# Designing a minibinder against ketosteroid isomerase

Burying a nonpolar side chain tends to stabilize a complex, but burying a charge costs hydration energy that a polar partner must repay. The site considered here, on ketosteroid isomerase from Mesorhizobium sp., poses both problems at once: it is a largely helical surface where acidic and basic side chains lie among nonpolar ones. The binder is a 92-residue miniprotein. All structures and binding effects described here are computed, and none has been measured.

Target sequence: MSDTPNVEAAKGFFEAQRGDGLDAAINGYVHPDFRFVVSCVCNDELRALIPWAGYEHRGCEGYRRLITLLFSEYQSLACETTRFTDAGNQVFVEGHFRLRHRETAKIAESDFLVRLEMRNGRIVMGQMYENTAAIAEARRAD

Starting binder sequence: MEREEARRERAAIRAEAQELLVARYARAIRRESGGDIDDEELEAILRDDLRDFLRLAGLPPDDEDGAEGLEAMVDEWLELVAARVREILARQ

Predicted structure:
Amino acid sequence: MSDTPNVEAAKGFFEAQRGDGLDAAINGYVHPDFRFVVSCVCNDELRALIPWAGYEHRGCEGYRRLITLLFSEYQSLACETTRFTDAGNQVFVEGHFRLRHRETAKIAESDFLVRLEMRNGRIVMGQMYENTAAIAEARRAD
Amino acid sequence: MEREEARRERAAIRAEAQELLVARYARAIRRESGGDIDDEELEAILRDDLRDFLRLAGLPPDDEDGAEGLEAMVDEWLELVAARVREILARQ
């Protein structure tokens, strides 16, 4: 039995990003009205601690900038998606990441949950819930 | 229009990423080794990291997909970034 179409699209997005890269993931699976949030919106305190969190990144190019900011600071040591849950027009993705900060060498490790909103079989919005304390602490010099 | 605007935005993101990476690499190397690193060691470290970054950030040229396009971009970025890192490290 295959996954639902929305789960197949969500799986395809993460598989493409791991394989052929972000462009392939966006072109293949993402809606043009895409928006992405790390943690929450309208949170200036969080944004001061983590430059890509606390506000909405708009459009595919906004998401590219988010990914660029994140990986300009962190080397990705591991990123796994472990469960995909179909919830109608949403898909919930559970996973785990381990990152090393390029400057401090500290490790930021977290389970995560991504809530994806689906439209016409494409991802139109994503919201990542993660251990922002681990991310913020790894950015601090001792 | 979408193609032209997207191209300008990607160029701006690329330039920002290079500046951020230069600063971070220089600070990391200074912290780990006091800034003393030979050219071959610097290039080896940066090449591997830049390859992973460029794959993850999705910044390759559209018409040069695949291993050859990625490696050409890594060579380009390495030349620019390593030179700027060496310049910063020399300034103590």

The binder meets the target through its helices 1 and 2. Each variant is made from, and compared with, the best design so far, called the template. Mutations always refer to the binder.

1. A17R+L21Y changes helix 1, where A17 grazes target T68 and L21 packs against target S72 and R102. The pair is predicted to be very harmful. No reliable binding arrangement emerges. Both replacements are larger and may crowd the interface, though their effects cannot be separated. The starting design remains the template.

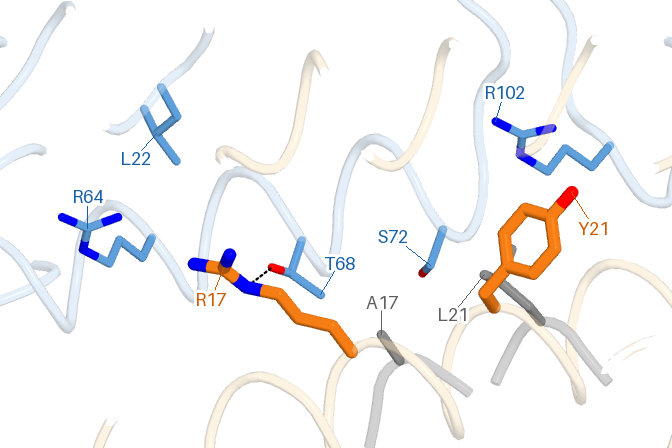
A17R+L21Y near target T68, S72 and R102, with old side chains in gray, new ones in orange and target residues in blue. Dashes in these pictures mark polar contacts in a single prediction; a bond that most other predictions lack is treated as absent in the text.

2. E9I+R10Y also lies in helix 1. E9 rests against target E61, while R10 forms a salt bridge with E61 and packs along target R64, despite their like charges. This combination is predicted to be harmless, but brings no clear gain and is not kept. I9 still touches E61, and Y10 packs on E61 and R64, hydrogen-bonding to the latter. That bond and reduced charge repulsion may offset the lost salt bridge.

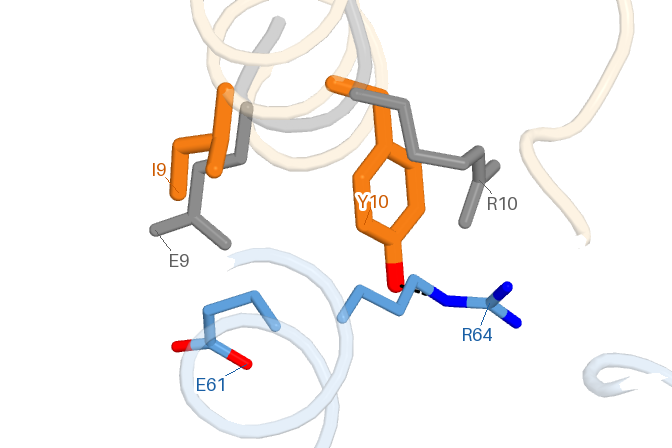
E9I+R10Y beside target E61 and R64.

3. R10E reverses the charge of the arginine lying against target E61 and R64. The calculation disfavors it. E10 makes no lasting contact with the target. Although glutamate could in principle pair with R64, it is shorter than arginine and is probably repelled by E61.

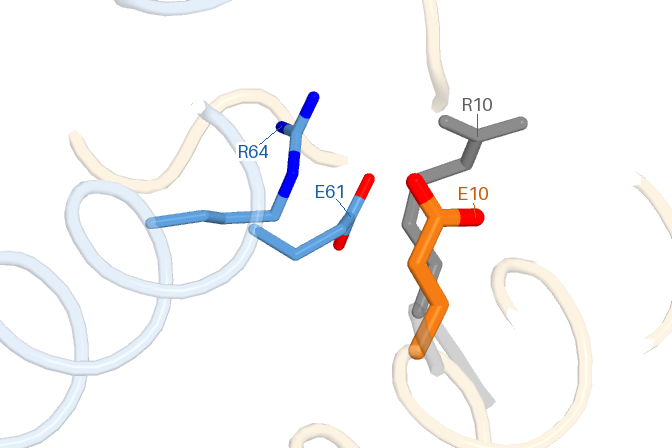
R10E with target E61 and R64.

4. L21V+L56D replaces two leucines: L21 in helix 1, against target S72 and R102, and L56 in helix 2, against target F71. The result is computed to be strongly favorable, and it becomes the template. The binder shifts on the target, and V21 has no persistent contact. D56 still packs on F71, adding a hydrogen bond to the target's S76 backbone and a salt bridge with R102. Binder R24 now hydrogen-bonds to the backbone of target S72. New polar anchoring and less bulk at position 21 could each contribute, so the credit belongs to the pair.

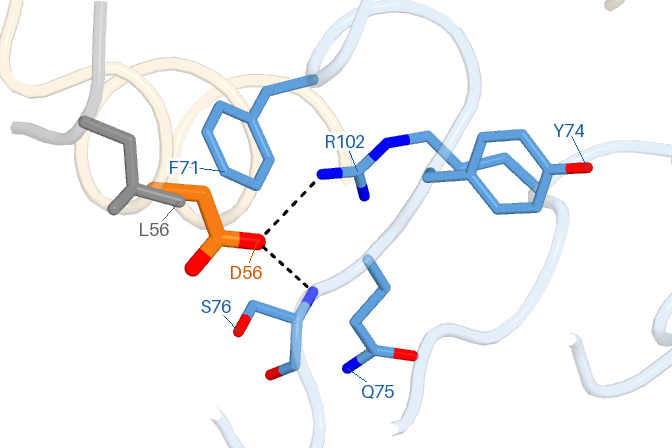
L56D among target F71, Y74, Q75, S76 and R102.

5. R10M+F53W alters the arginine paired with target E61 and the helix 2 phenylalanine that sits on target T68, F71 and S72. Together they are expected to hurt badly. M10 only brushes R64. W53 keeps the old packing and hydrogen-bonds to the T68 backbone, but binder D49 and D52 lose their salt bridges with target R102. The missing charge at position 10, a larger ring displacing helix 2, or both could be responsible.

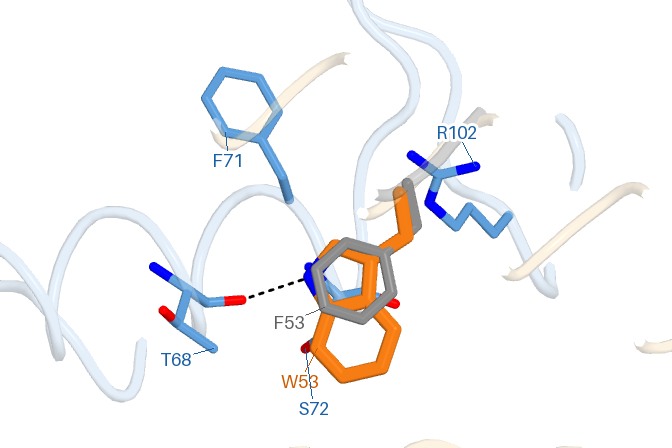
F53W against target T68, F71, S72 and R102.

6. D56F puts an aromatic ring in place of the aspartate that touches target F71, the S76 backbone and R102. The calculation strongly disfavors this mutation. F56 retains the packing on F71 but neither polar interaction, and binder D52 and A57 also lose contacts. A wholly nonpolar side chain seems a poor match for this partly polar edge of the site.

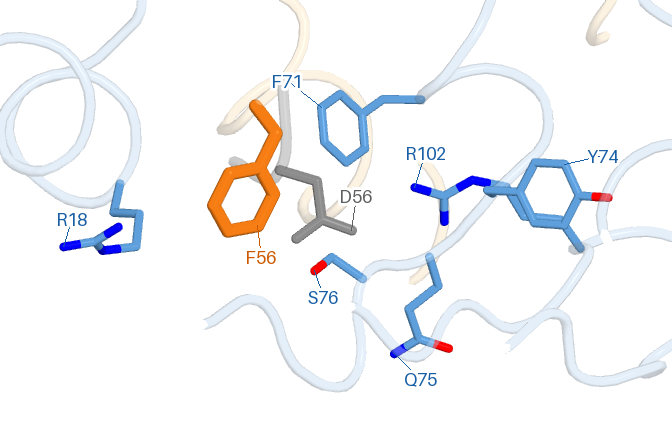
D56F near target F71, Q75, S76 and R102.

7. R24N shortens a helix 1 side chain that hydrogen-bonds to the target's S72 backbone and packs on R102 and E103, close to the positive charge of R102. A large harmful effect is predicted. The complex no longer has a well-defined arrangement. Asparagine can donate hydrogen bonds, but it probably cannot reach as far or cover the same surface.

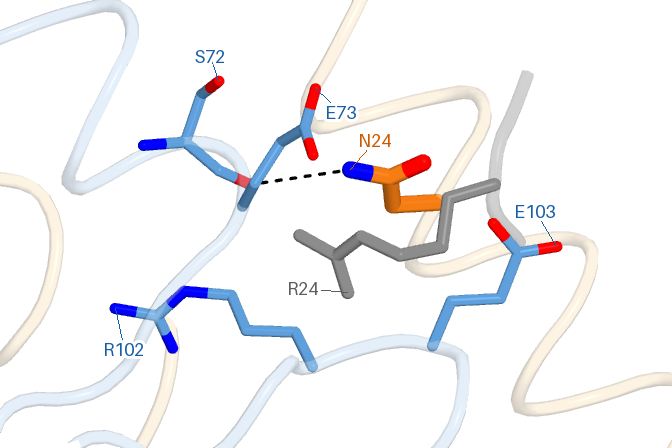
R24N with target S72, E73, R102 and E103.

8. E9L removes a negative charge that lies against the likewise negative target E61. It is computed to be unfavorable. L9 still packs on E61, while binder A57 loses touch with target F71. Relieving repulsion would ordinarily help, so the local contacts do not explain this result.

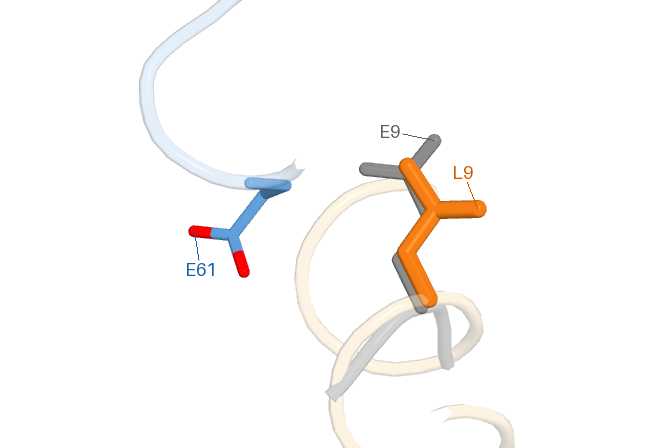
E9L next to target E61.

9. R24K keeps the positive charge on the residue that meets target R102, E103 and the S72 backbone. This mutation is expected to hurt severely. The calculation cannot place the binder with confidence. Taken with R24N, this suggests that charge alone is insufficient, and that the position depends on arginine's reach and its flat guanidinium group, which can both pack and donate hydrogen bonds.

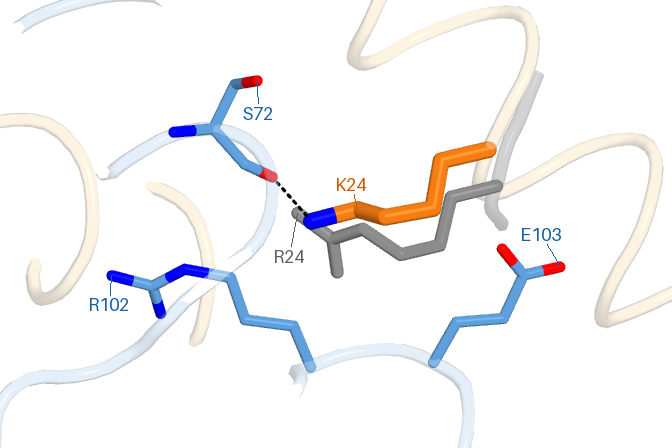
R24K with target S72, R102 and E103.

10. I13M exchanges a branched side chain for a flexible one where helix 1 packs on target R64, R65 and T68. The change is predicted to be very harmful. M13 touches the same residues, but binder R10 loses its packing on target E61 and R64, and binder E16 leaves target L69. Isoleucine's compact shape may seat the helix so that its neighbors can reach their partners.

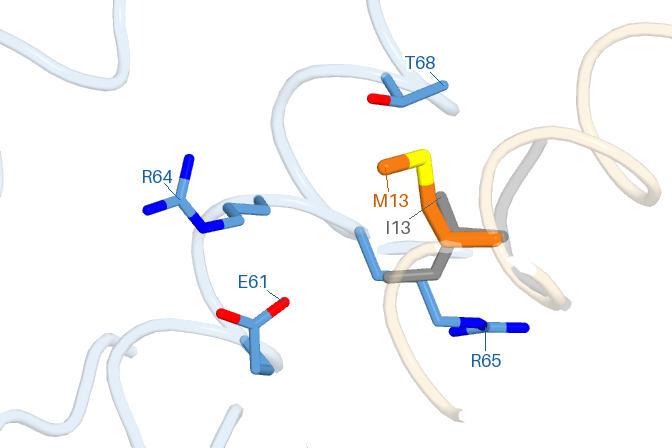
I13M among target E61, R64, R65 and T68.

11. F53E substitutes a carboxylate for the ring lying on target T68, F71 and S72. It is strongly disfavored by the calculation. No dependable model of the complex results. The likely cost is twofold: aromatic packing disappears, and a charge is pushed against a patch with little to compensate for lost water.

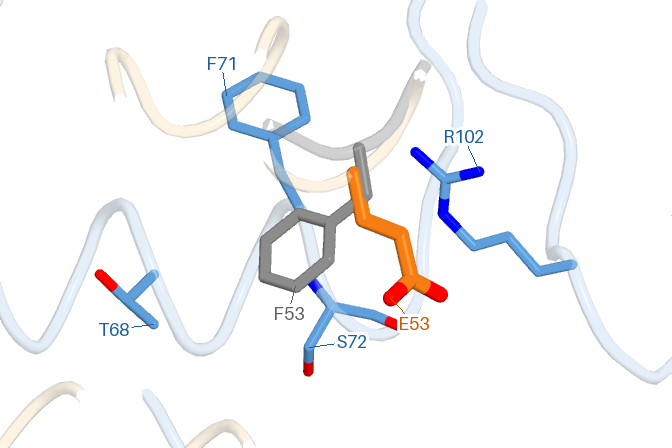
F53E facing target T68, F71, S72 and R102.

12. E9V places a small branched residue where glutamate touches target E61. The mutation is expected to hurt. V9 keeps that contact, and binder R31 even gains a salt bridge with target E103. As with E9L, the contacts offer no clear reason for the outcome.

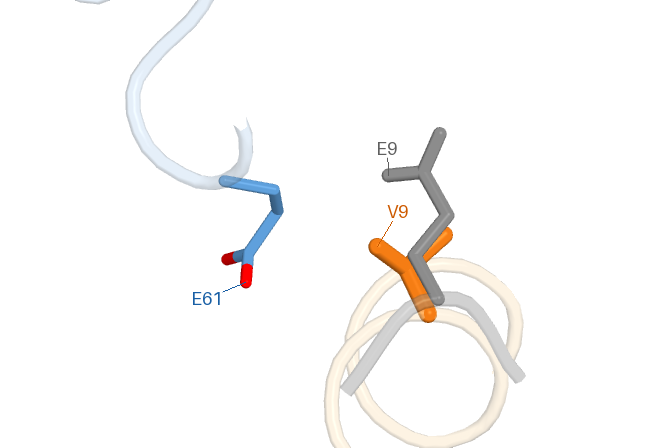
E9V next to target E61.

13. D49E+A57G lengthens the helix 2 acid paired with target R102 and removes the methyl group touching target F71. The pair is computed to be highly unfavorable. The binder's position becomes uncertain. A longer acid might misalign the salt bridge, and glycine might loosen the helix as well as lose packing, but neither mutation is tested alone.

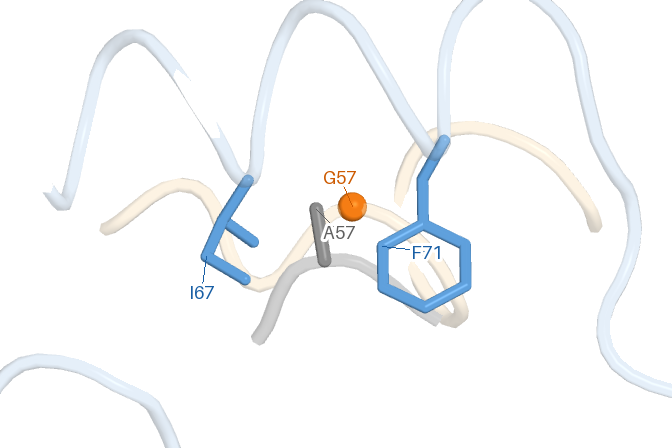
A57G near target I67 and F71.

14. R27Q neutralizes the helix 1 arginine that forms a salt bridge with target E103. The calculation predicts that this is very harmful. It finds no convincing bound arrangement. Glutamine is shorter and uncharged, so the result suggests that this ion pair helps hold the binder in place.

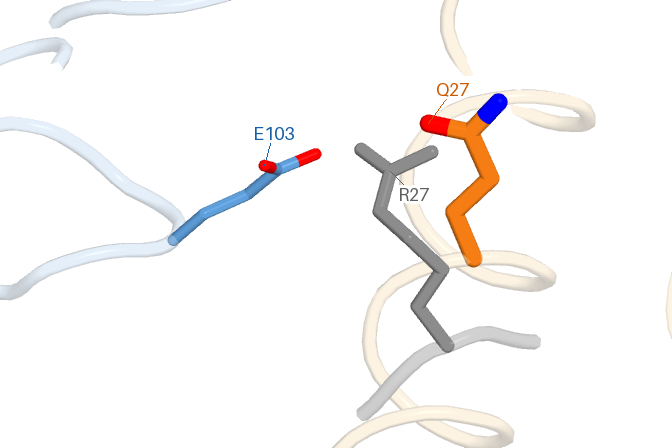
R27Q opposite target E103.

15. P61W changes a binder loop proline that has no stable contact with the target. It is predicted to be helpful and joins L21V+L56D in the template. W61 packs on target L22, D23 and R64, the backbone of binder D62 hydrogen-bonds to D23, and binder R31 pairs with target E103. The broad indole ring probably extends the interface enough to outweigh contacts lost by binder E16, A57 and G58.

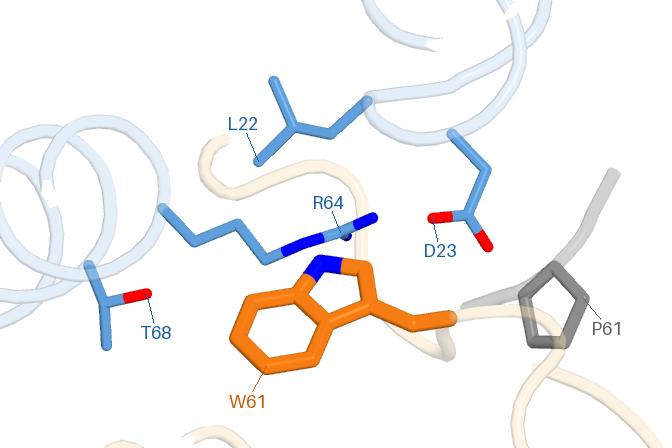
P61W near target L22, D23, R64 and T68, with the old binder laid onto the new pose.

16. D56Y replaces the aspartate that packs on target F71 and makes polar contacts with R102 and the S76 backbone. The mutation is predicted to be harmless, with no clear advantage, so D56 stays. Y56 packs on F71 and S76 without the salt bridge or hydrogen bond, implying that those are replaceable here. Its hydroxyl may suit this edge better than the bare ring of F56, although the template has also changed since that variant.

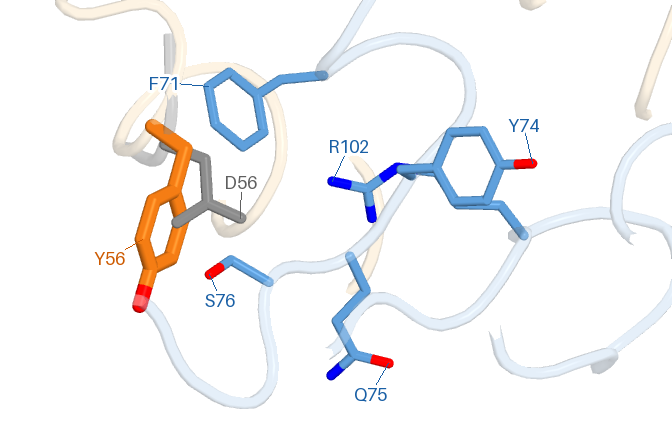
D56Y among target F71, Q75, S76 and R102.

17. F53Y+D56N adds a hydroxyl to the ring on target T68, F71 and S72, and neutralizes the aspartate linked to target S76 and R102. The calculation disfavors the combination. Y53 trades packing on T68 for a hydrogen bond to its backbone, while N56 retains only the F71 contact. Asparagine may lack both aspartate's charge and tyrosine's packing surface, but the change at position 53 could equally be the cause.

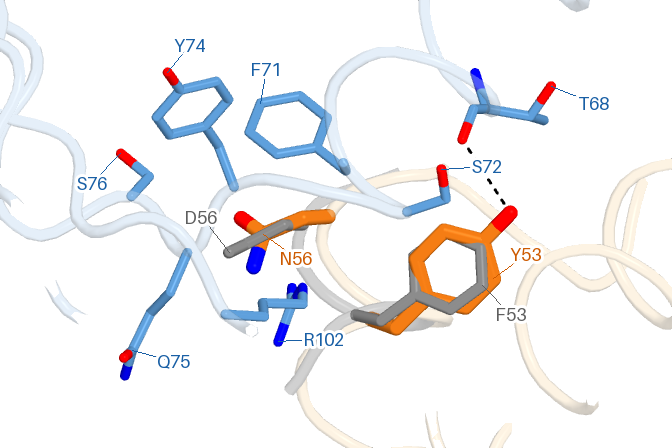
F53Y+D56N with target T68, F71, S72, S76 and R102.

18. A6P+I13Y alters helix 1 at an alanine just reaching target E61 and an isoleucine packed on target R65 and T68. These mutations are computed to be very unfavorable. P6 still skims E61, while Y13 packs on E61 and R65 but leaves T68. Binder R10 loses its packing on E61 and R64, as it does with I13M. The bulky ring may displace it, though proline could also distort the helix.

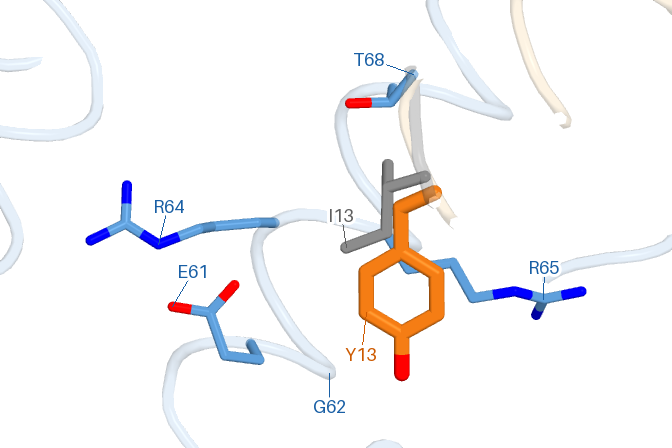
I13Y near target E61, R64, R65 and T68.

19. R10Y, now alone, replaces the arginine that pairs with target E61 and lies along R64. It is expected to hurt, and the template stands. Y10 again packs on E61 and R64 and hydrogen-bonds to R64, which apparently does not repay the lost salt bridge here. Variant 2 also carried E9I and used an earlier template, either of which might account for the difference.

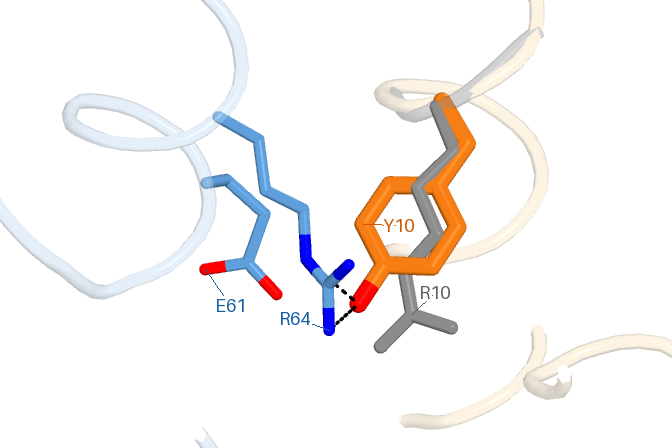
R10Y beside target E61 and R64.

The best design is variant 15, which carries L21V+L56D+P61W. It is predicted to bind far better than the starting design, and its interface is modelled with confidence.

Final binder sequence: MEREEARRERAAIRAEAQELVVARYARAIRRESGGDIDDEELEAILRDDLRDFLRDAGLPWDDEDGAEGLEAMVDEWLELVAARVREILARQ

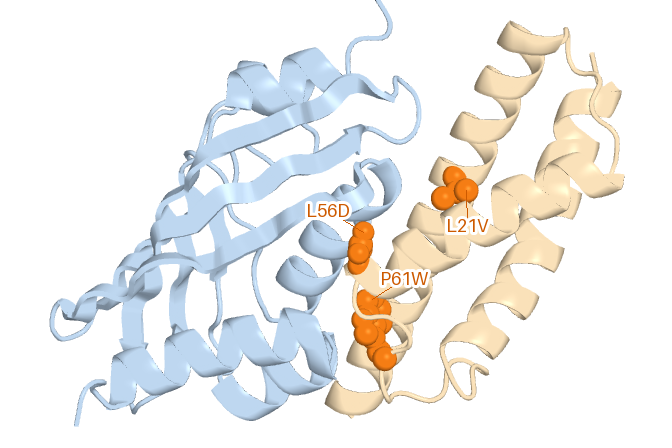
The final complex, with the target in pale blue, the binder in pale orange and side chains that differ from the start as orange spheres.

The predictions favor a binder with closely fitted nonpolar packing flanked by polar anchors. Target T68, F71 and S72 suit a phenylalanine at binder position 53, and target R65 and T68 suit a compact isoleucine at position 13. A tryptophan at binder loop position 61 adds packing on target L22, D23 and R64.

Around this packing, the calculation prefers arginines at binder positions 10, 24 and 27, which meet target E61, the S72 backbone and E103, respectively. Binder D49, D52 and D56 supply negative charge around target R102. Aspartate at position 56 is favored together with valine at 21, although tyrosine does about as well at 56 in the final design.

The predictions argue against a charge at binder position 53, methionine at 13, phenylalanine at 56, and replacing the anchoring arginines, even with lysine in the case of R24. Larger residues at 17 and 21 are disfavored as a pair. Nor is every like-charge contact worth removing: binder E9 is preferred to leucine or valine, despite lying beside target E61.